The target was an AraC family transcriptional regulator from Actinomycetes, possibly a single domain of it.

Target sequence: MMGYRAVDVPDGTHLGMPSASLTFIVSADDGVEAAADVGQLPLARPQRVILGGLHVRASHVRQRRGQAGVQLAVHPLAARALFGVPAAELSVDDFDGSAVLGAVATELSDRVAEATSWQRAFGVVADFVQRRSDGRDDVRPELHHAWRMMRCSGGRVSVATVAAEVGLTPRHLGTLFRREVGLAPKAVARLMRFETATARIARRVAEGGCVDLAGVATSTGFSDQAHLSAEFVAFTGLPPRKWIGAEFRNIQDGGHRMSDPDNHDPVESGRLADTASP

Starting binder sequence: RRRRDRRDRPDLYYLVLFFNDDGNLIIRLFDDDNYLLAEAERGRDGGRTARRFPRRRRRPDRDPFDPDDDRTIIVVIRMELNDADLEELLRFFS

Structure prediction before any mutation:
């Protein structure tokens, strides 16, 4: 997730892909319109702070010209320290960060909007993190250890192996996961495998555009391409090739475009006016 | 590796935020190849240290999202920065 400026982005819709990280957005402008269902997106109001729980269905985000802010990937086990509630208590249907953070949300968005540089904007984030935590938490060490094992394996390690390593039964591990992050360990592992697969696909497209979906499936813990495709539909409503076409076409049509392995911005003008900064 | 002048084009960078055992906030800046470029340590009392690293560090062996001790990582921020923005951000680490 990145600091962003959207000067010449056409209006449209973007998928917020499911992942094993919390999405936390602090807008520098009028806010972000996002919804859990595409049918609800026309009713979504701009929210200057977006914060949602772990979800197993893609969210829908309206793209608008001039959007700017800071987007963070937050470790779900940090939610209790940073937001005052475990990730399990964060909504997956309503992303209004002010409902969680109150006046702090307004302070964050105002300070980010006033920042004259990325250095200052990221300083606002560092201040927020440091005010809310010193690294100590009440989250059980077994849960931290289990999360590390699952993340290091890209979600491929079995729940039984994880439970045994941390000295818990699978049932007890499941209780701790549901209470703290809102999902069973098997569901978290499934998210991690999907996240790894989507990242690998995006990298292959950036490198040359040709994607071997069968190779991606077997290298990321899916039994075959059909299994990977079914998981894409379950998470996003799209098969992988439709997602690739939509995601990278939208980038090429109006936003930053990847044109080769280092394509992280559009090639057309190359020099965006920095109209969102003072 | 690039054939075009990239001075005004952004490259991808990552900030990783976590706390060390002393409770100080560590901020690390990585490039797209996972080379550690800079690190700052901020104490709660306002004390801080900062340092930069040569880009040719021998071991860019970790994804910013998958460090040695996952329990200490709080936040990852991805950024596209041009050279001017990068130089400005590096002043944070001075």
């Amino acid at each position: 997730m990145m600091g962003y400026r959207a000067v010449d982005v056409p209006d449209g819709t973007h998928l917020g892909m499911p992942s094993a990280s919390l999405t936390f957005i602090v807008s520098a402008d009028d806010g972000v319109e996002a919804a859990a269902d595409v049918g609800q997106l026309p009713l979504a109001r701009p929210q200057r702070v977006i914060l949602g729980g772990l979800h197993v269905r893609a969210s829908h985000v309206r793209q608008r010209r001039g959007q700017a802010g800071v987007q963070l990937a937050v470790h779900p086990l940090a939610a209790r320290a940073l937001f005052g509630v475990p990730a399990a208590e964060l909504s997956v249907d309503d992303f209004d960060g002010s409902a969680v953070l109150g006046a702090v949300a307004t302070e964050l968005s105002d300070r980010v909007a006033e920042a004259t540089s990325w250095q200052r904007a990221f300083g606002v984030v560092a201040d927020f993190v440091q005010r809310r935590s010193d690294g100590r938490d009440d989250v059980r060490p077994e849960l931290h250890h289990a999360w590390r094992m699952m993340r290091c394996s890209g979600g491929r390690v079995s729940v039984a192996t994880v439970a045994a390593e941390v000295g818990l039964t699978p049932r007890h591990l499941g209780t701790l996961f549901r209470r703290e992050v809102g999902l069973a360990p098997k569901a978290v592992a499934r998210l991690m495998r999907f996240e790894t697969a989507t990242a690998r696909i995006a990298r292959r497209v950036a490198e040359g555009g040709c994607v071997d979906l069968a190779g991606v499936a077997t290298s990321t813990g899916f039994s075959d391409q059909a299994h990977l495709s079914a998981e894409f539909v379950a998470f996003t409503g799209l098969p992988p090739r439709k997602w690739i076409g939509a995601e990278f076409r939208n980038i090429q049509d109006g936003g930053h475009r990847m044109s080769d392995p280092d394509n992280h911005d559009p090639v057309e003008s190359g020099r965006l006016a920095d109209t969102a900064s003072p | 590796r690039r054939r075009r002048d990239r001075r005004d084009r952004p490259d991808l960078y990552y900030l990783v935020l976590f706390f060390n055992d002393d409770g100080n906030l560590i901020i690390r800046l990585f490039d797209d190849d996972n080379y550690l470029l800079a690190e700052a340590e901020r104490g709660r009392d306002g004390g801080r240290t900062a340092r930069r690293f040569p880009r040719r560090r021998r071991r860019p062996d970790r994804d910013p999202f998958d460090p040695d001790d996952d329990r200490t990582i709080i936040v990852v921020i991805r950024m596209e920065l041009n050279d001017a923005d990068l130089e400005e951000l590096l002043r944070f680490f001075s």

Every structure, and every gain, loss or tie in binding, was computed rather than measured.

The first design carried p.Leu25Arg, in the binder's second strand, where leucine lay against the target's Ala126 and Gln130. Its predicted affinity fell far below that of the parent, the best design so far and at this point the starting binder. No reliable pose emerged. A long, charged side chain probably fitted poorly where leucine had offered compact, nonpolar packing.

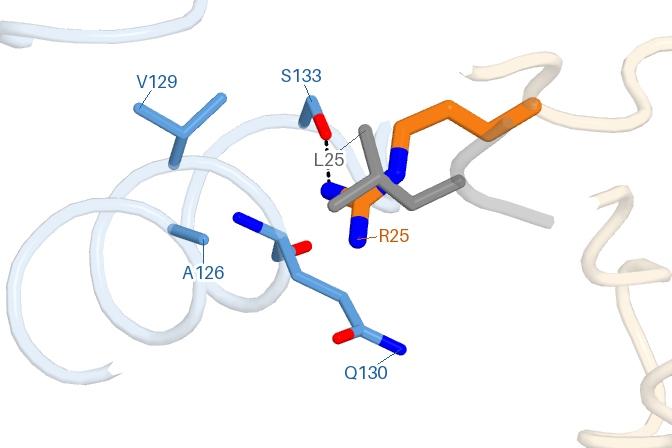
The p.Leu25Arg site near target Ala126 and Gln130, with the old side chain gray, the new one orange and target residues blue. The close-ups each come from a single predicted structure, whose polar contacts are dashed; a bond that most other predictions lack is treated as absent in the text.

The mutation p.Glu80Asp shortened a fifth-strand residue that had no steady target contact. When it was applied, predicted binding stayed about flat, and the parent was kept. In a shifted pose, aspartate hydrogen-bonded to the target's His264, a contact that apparently added little.

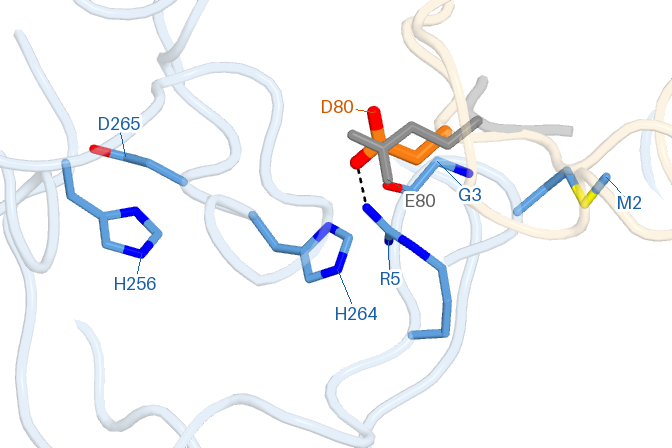
The p.Glu80Asp site with target His256, His264 and Asp265.

Next, p.Glu80Arg reversed the charge at that position, while p.Leu89Asp replaced a helix residue resting on the target's Phe122. Relative to the parent, the pair made the predicted interaction far weaker, and the binder could not be placed with confidence. Carboxylate is a poor substitute for leucine beside an aromatic ring, although this design could not separate the two mutations.

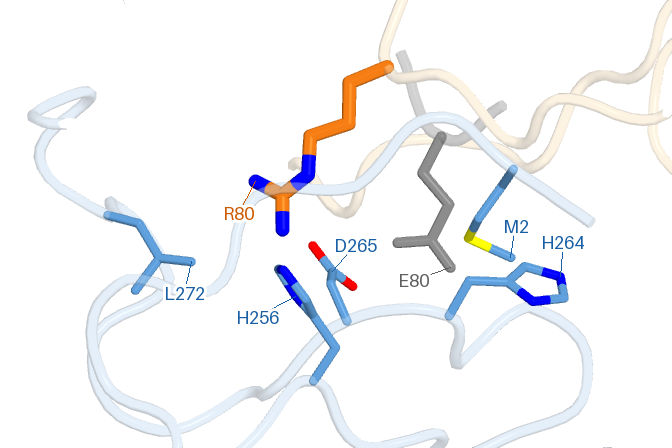
The p.Glu80Arg site, laid onto the parent's pose, near target Met2, His264 and Asp265.

Two loop mutations followed, p.Arg6Tyr and p.Pro67Gly. Binder Arg6 had no steady partner, and Pro67 only grazed the target's Arg148. This design was predicted to bind about as well as the parent and was not kept. The pose moved, but neither new residue engaged the target, which may explain the tie.

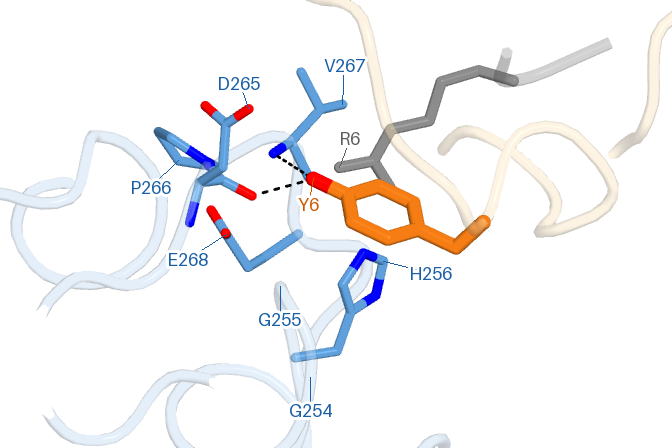
The p.Arg6Tyr site, with the old binder laid onto the new pose, near target His256, Asp265 and Pro266.

With p.Thr72Glu, an acid replaced a loop threonine that had no lasting hold on the target. Predicted binding was up, and this design became the parent. Glutamate packed against and hydrogen-bonded to the target's His75 and His144, probably helped by its longer reach and a carboxylate suited to accepting bonds from histidine. As the pose adjusted, binder Ile77 also met target Val70, and binder Met79 met target Gly3.

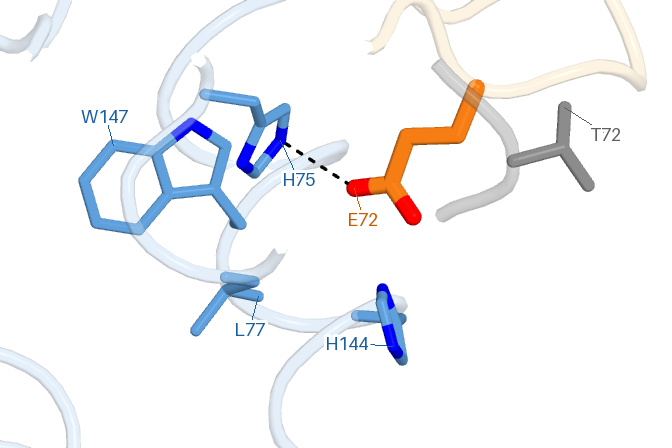
The p.Thr72Glu site with target His75, His144 and Trp147.

The next design combined p.Tyr14Gly, at a first-strand position without a steady partner, and p.Leu89Gln, at the leucine touching the target's Phe122. Its predicted affinity dropped sharply from the parent's, with no dependable pose. Glycine may have destabilized the strand, glutamine may have spoiled nonpolar packing, or both.

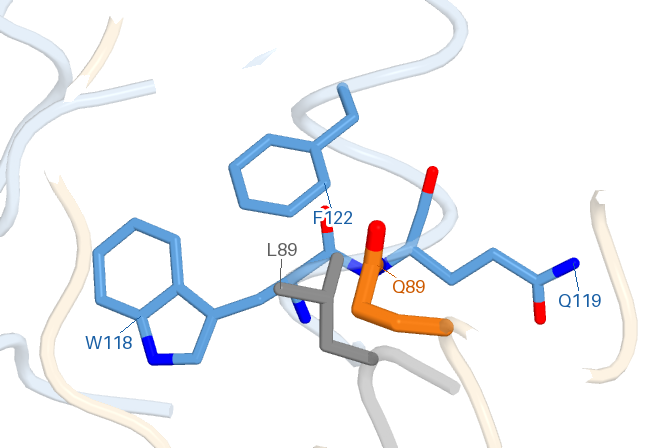
The p.Leu89Gln site with target Trp118, Gln119 and Phe122.

Then came p.Leu12Glu and p.Glu80Ile. In the parent, binder Leu12 lay on the target's Met258, while Glu80 touched the target's His256 and sat near its similarly charged Asp274. With both applied, predicted binding rose, giving a new parent. Glu12 only brushed Met258, and Ile80 packed against target Ser259. In the altered pose, binder Asp63 formed a salt bridge with target Arg151, and binder Phe65 reached target Ser21. Relief of charge repulsion and isoleucine's preference for strands may have helped, but neither mutation was tested alone.

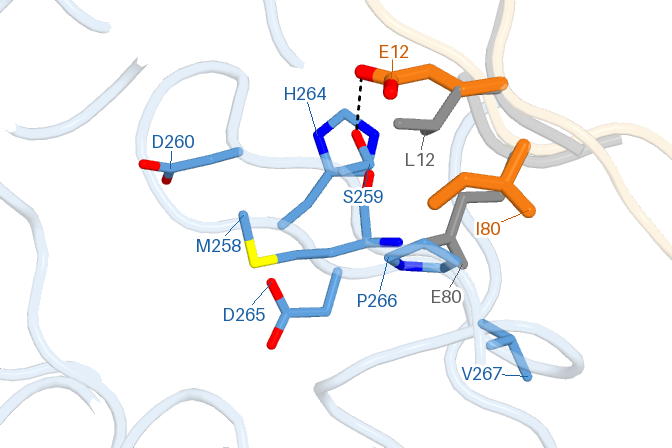
The p.Glu80Ile and p.Leu12Glu sites with target Met258, Ser259 and Asp260.

Three strand mutations came together in p.Leu15Arg, p.Ile27Trp and p.Arg78Met. Binder Leu15 packed against the target's Phe122, while Ile27 and Arg78 skimmed its Ala126 and Gln71, respectively. The predicted interaction was much weaker than the parent's, and no credible pose was found. Charge beside Phe122 or crowding by tryptophan could have been responsible.

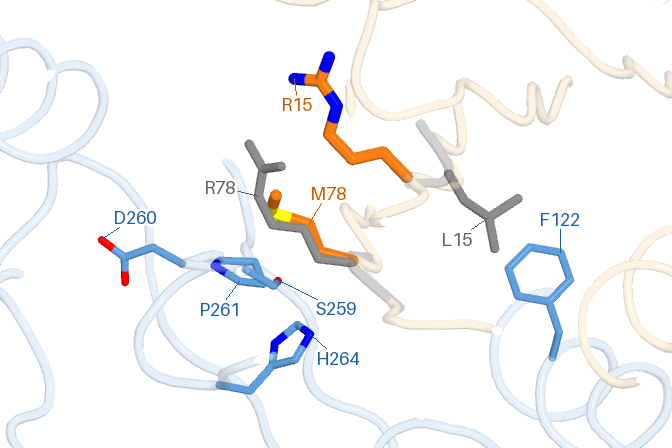
The p.Arg78Met and p.Leu15Arg sites, laid onto the parent's pose, near target Phe122, Ser259 and Asp260.

Another design joined p.Ile73Asn, p.Ile74Thr and p.Ile80Phe, in and just before the fifth strand. Binder Ile73 grazed the target's His75, Ile74 paired backbones with His75 and touched target Ala78, and Ile80 lay on target Ser259. This design was predicted to bind far more loosely than the parent. Asn73 still grazed His75, Thr74 kept the backbone bond but now touched target Leu82, and Phe80 met target Met1. Binder Ile77 lost target Val70, and binder Phe65 lost target Arg151, suggesting a less snug fit that could not be assigned to one mutation.

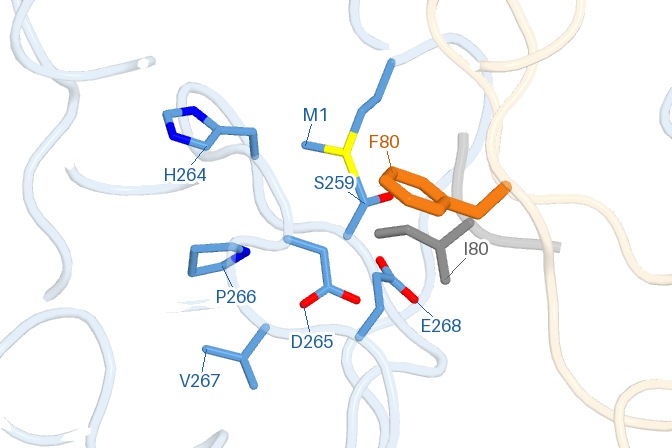
The p.Ile80Phe site with target Met1, Ser259 and His264.

The mutations p.Ile77Phe and p.Leu81Phe enlarged two fifth-strand residues. Isoleucine had nestled among the target's Val70, Leu72 and Phe122, and leucine against its Trp118. Predicted binding was steeply down. Phe77 touched only target Met1 and Leu72, while Phe81 reached Trp118 and Phe122. Binder Leu15 lost Phe122, and binder Leu25 and Arg42 lost target Ala126, as though the rings had wedged the surfaces apart.

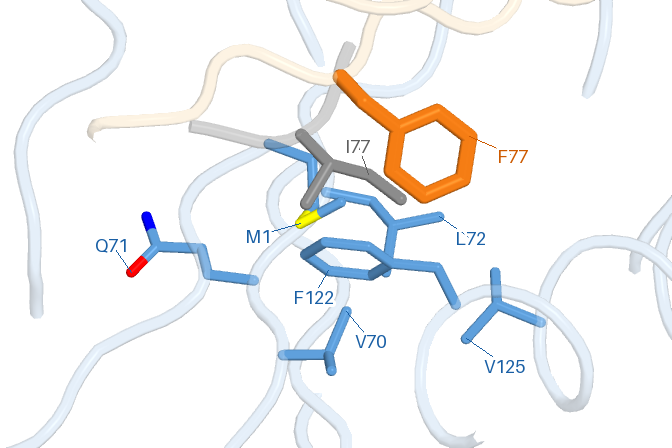
The p.Ile77Phe site with target Val70, Leu72 and Phe122.

In the binder's helix, p.Phe92Ile removed a ring lying across the target's Gln119 and Gly123. Predicted affinity fell well below the parent's. Isoleucine kept only Gln119, and the pose shifted, costing binder Leu25 its contact with target Val129. Glycine leaves a flat patch on a helix, which a ring probably covered better than a branched side chain could.

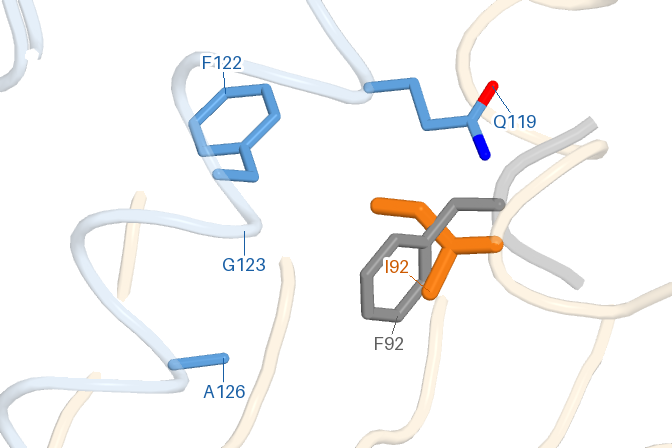
The p.Phe92Ile site with target Gln119, Phe122 and Gly123.

Two loop mutations, p.Arg44Asp and p.Asp63Glu, altered salt-bridging residues. Binder Arg44 paired with the target's Asp134, and binder Asp63 with its Arg151, despite lying near target Glu195. When both were applied, predicted binding dropped heavily. Asp44 barely reached target Gln130, and Glu63 had no steady partner. Losing the bridges was the likely cause, though either mutation could have dominated.

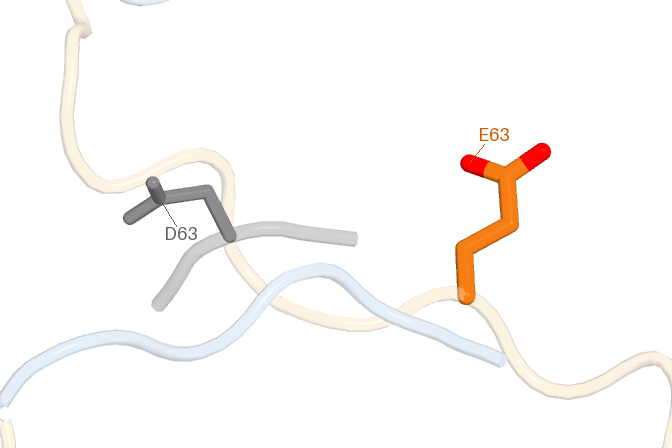
The p.Asp63Glu site, with the old binder laid onto the new pose and no target residue close enough to draw.

The following design carried p.Pro10Arg, p.Asp11Phe and p.Arg42Leu. Binder Pro10 and Asp11 had no steady partners, while third-strand Arg42 touched the target's Ala126 and formed a salt bridge with its Asp127. The predicted interaction was stronger, and all three mutations passed into a new parent. Leu42 retained Ala126 and made a backbone hydrogen bond to target Gln130. Phe11 found no partner, and Arg10 sat near the like charge of target Arg5. Leucine may have suited the nonpolar patch, but the contacts did not clearly explain the gain.

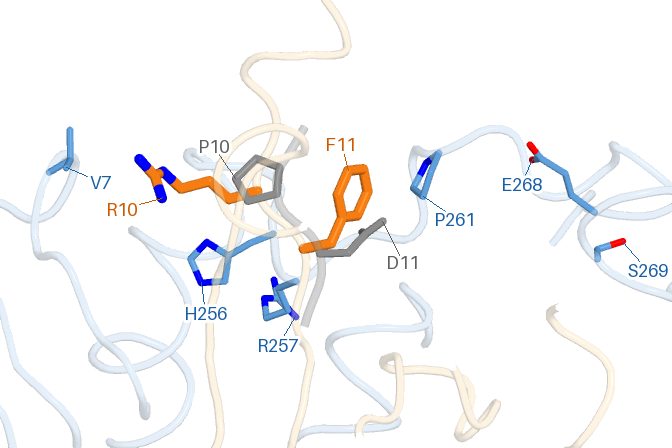
The p.Pro10Arg and p.Asp11Phe sites with target Val7, His256 and Pro261.

The mutation p.Leu89Asp returned on its own, at a leucine that now only brushed the target's Phe122. This design was predicted to bind much more loosely than the parent. Aspartate grazed target Trp118 and Gln119, and the shifted pose broke binder Asp63's bridge to target Arg151. Given its light contact, leucine may also have supported the binder's own fold, which would fit every polar replacement tried here.

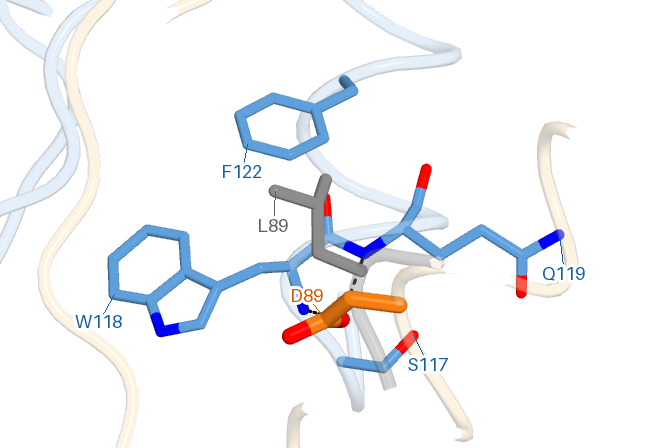
The p.Leu89Asp site with target Trp118, Gln119 and Phe122.

Two starting residues were restored by p.Leu42Arg and p.Glu72Thr. Binder Leu42 had engaged the target's Ala126 and Gln130, and binder Glu72 had hydrogen-bonded to its His75 and His144. Predicted binding was far down, so the parent stood. Arg42 regained target Asp127, but Thr72 lost the hydrogen bond to His75, and binder Asp63 and Phe65 lost target Arg151 and Ser21, respectively. This fitted the earlier benefit of glutamate, without settling the contribution of position 42.

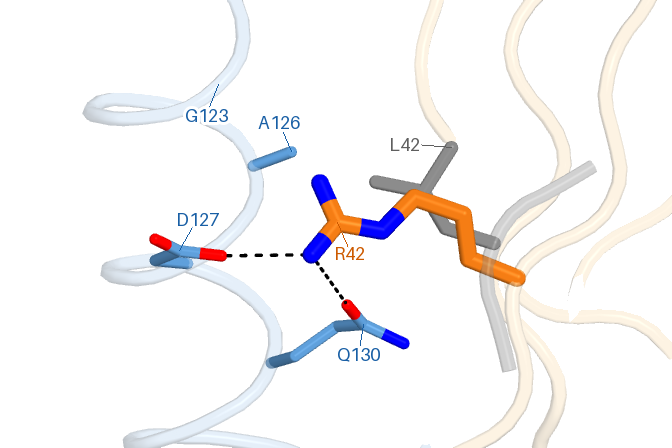
The p.Leu42Arg site with target Ala126, Asp127 and Gln130.

The best design carried p.Pro10Arg, p.Asp11Phe, p.Leu12Glu, p.Arg42Leu, p.Thr72Glu and p.Glu80Ile. It had a confidently modelled interface and was predicted to bind far better than the starting binder.

Final binder sequence: RRRRDRRDRRFEYYLVLFFNDDGNLIIRLFDDDNYLLAEAELGRDGGRTARRFPRRRRRPDRDPFDPDDDREIIVVIRMILNDADLEELLRFFS

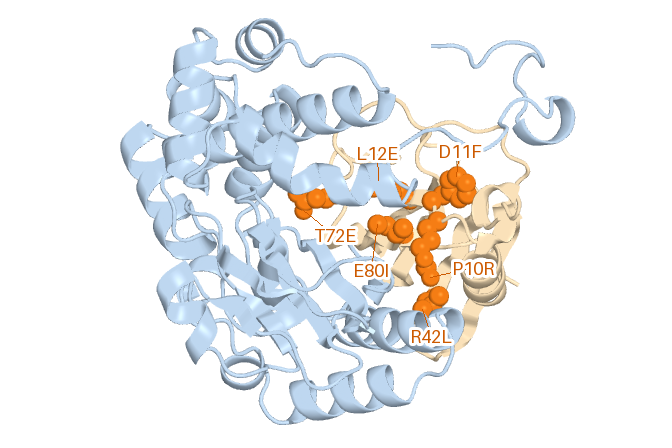
The final complex, with the target pale blue, the binder pale orange and side chains that differ from the start as orange spheres.

Overall, the predictions favored a binder that paired the backbone of its Ile74 and Val76 with target His75 and Ala73, and covered the target helix from Trp118 to Gln130 with fitted nonpolar side chains. These included binder Leu15 and Ile77 on target Phe122, binder Phe19 and Leu25 on target Val129, and the ring of binder Phe92 over target Gly123, with leucine retained at binder position 89. Around that core, they favored binder Glu72 at target His75 and His144, binder Arg44 opposite target Asp134, and binder Asp63 opposite target Arg151.

The clearest things to avoid were arginine at binder position 25, aspartate at 89 and isoleucine at 92. The predictions also disfavored enlarging binder positions 77 and 81 together, or changing the salt-bridging residues at 44 and 63 together.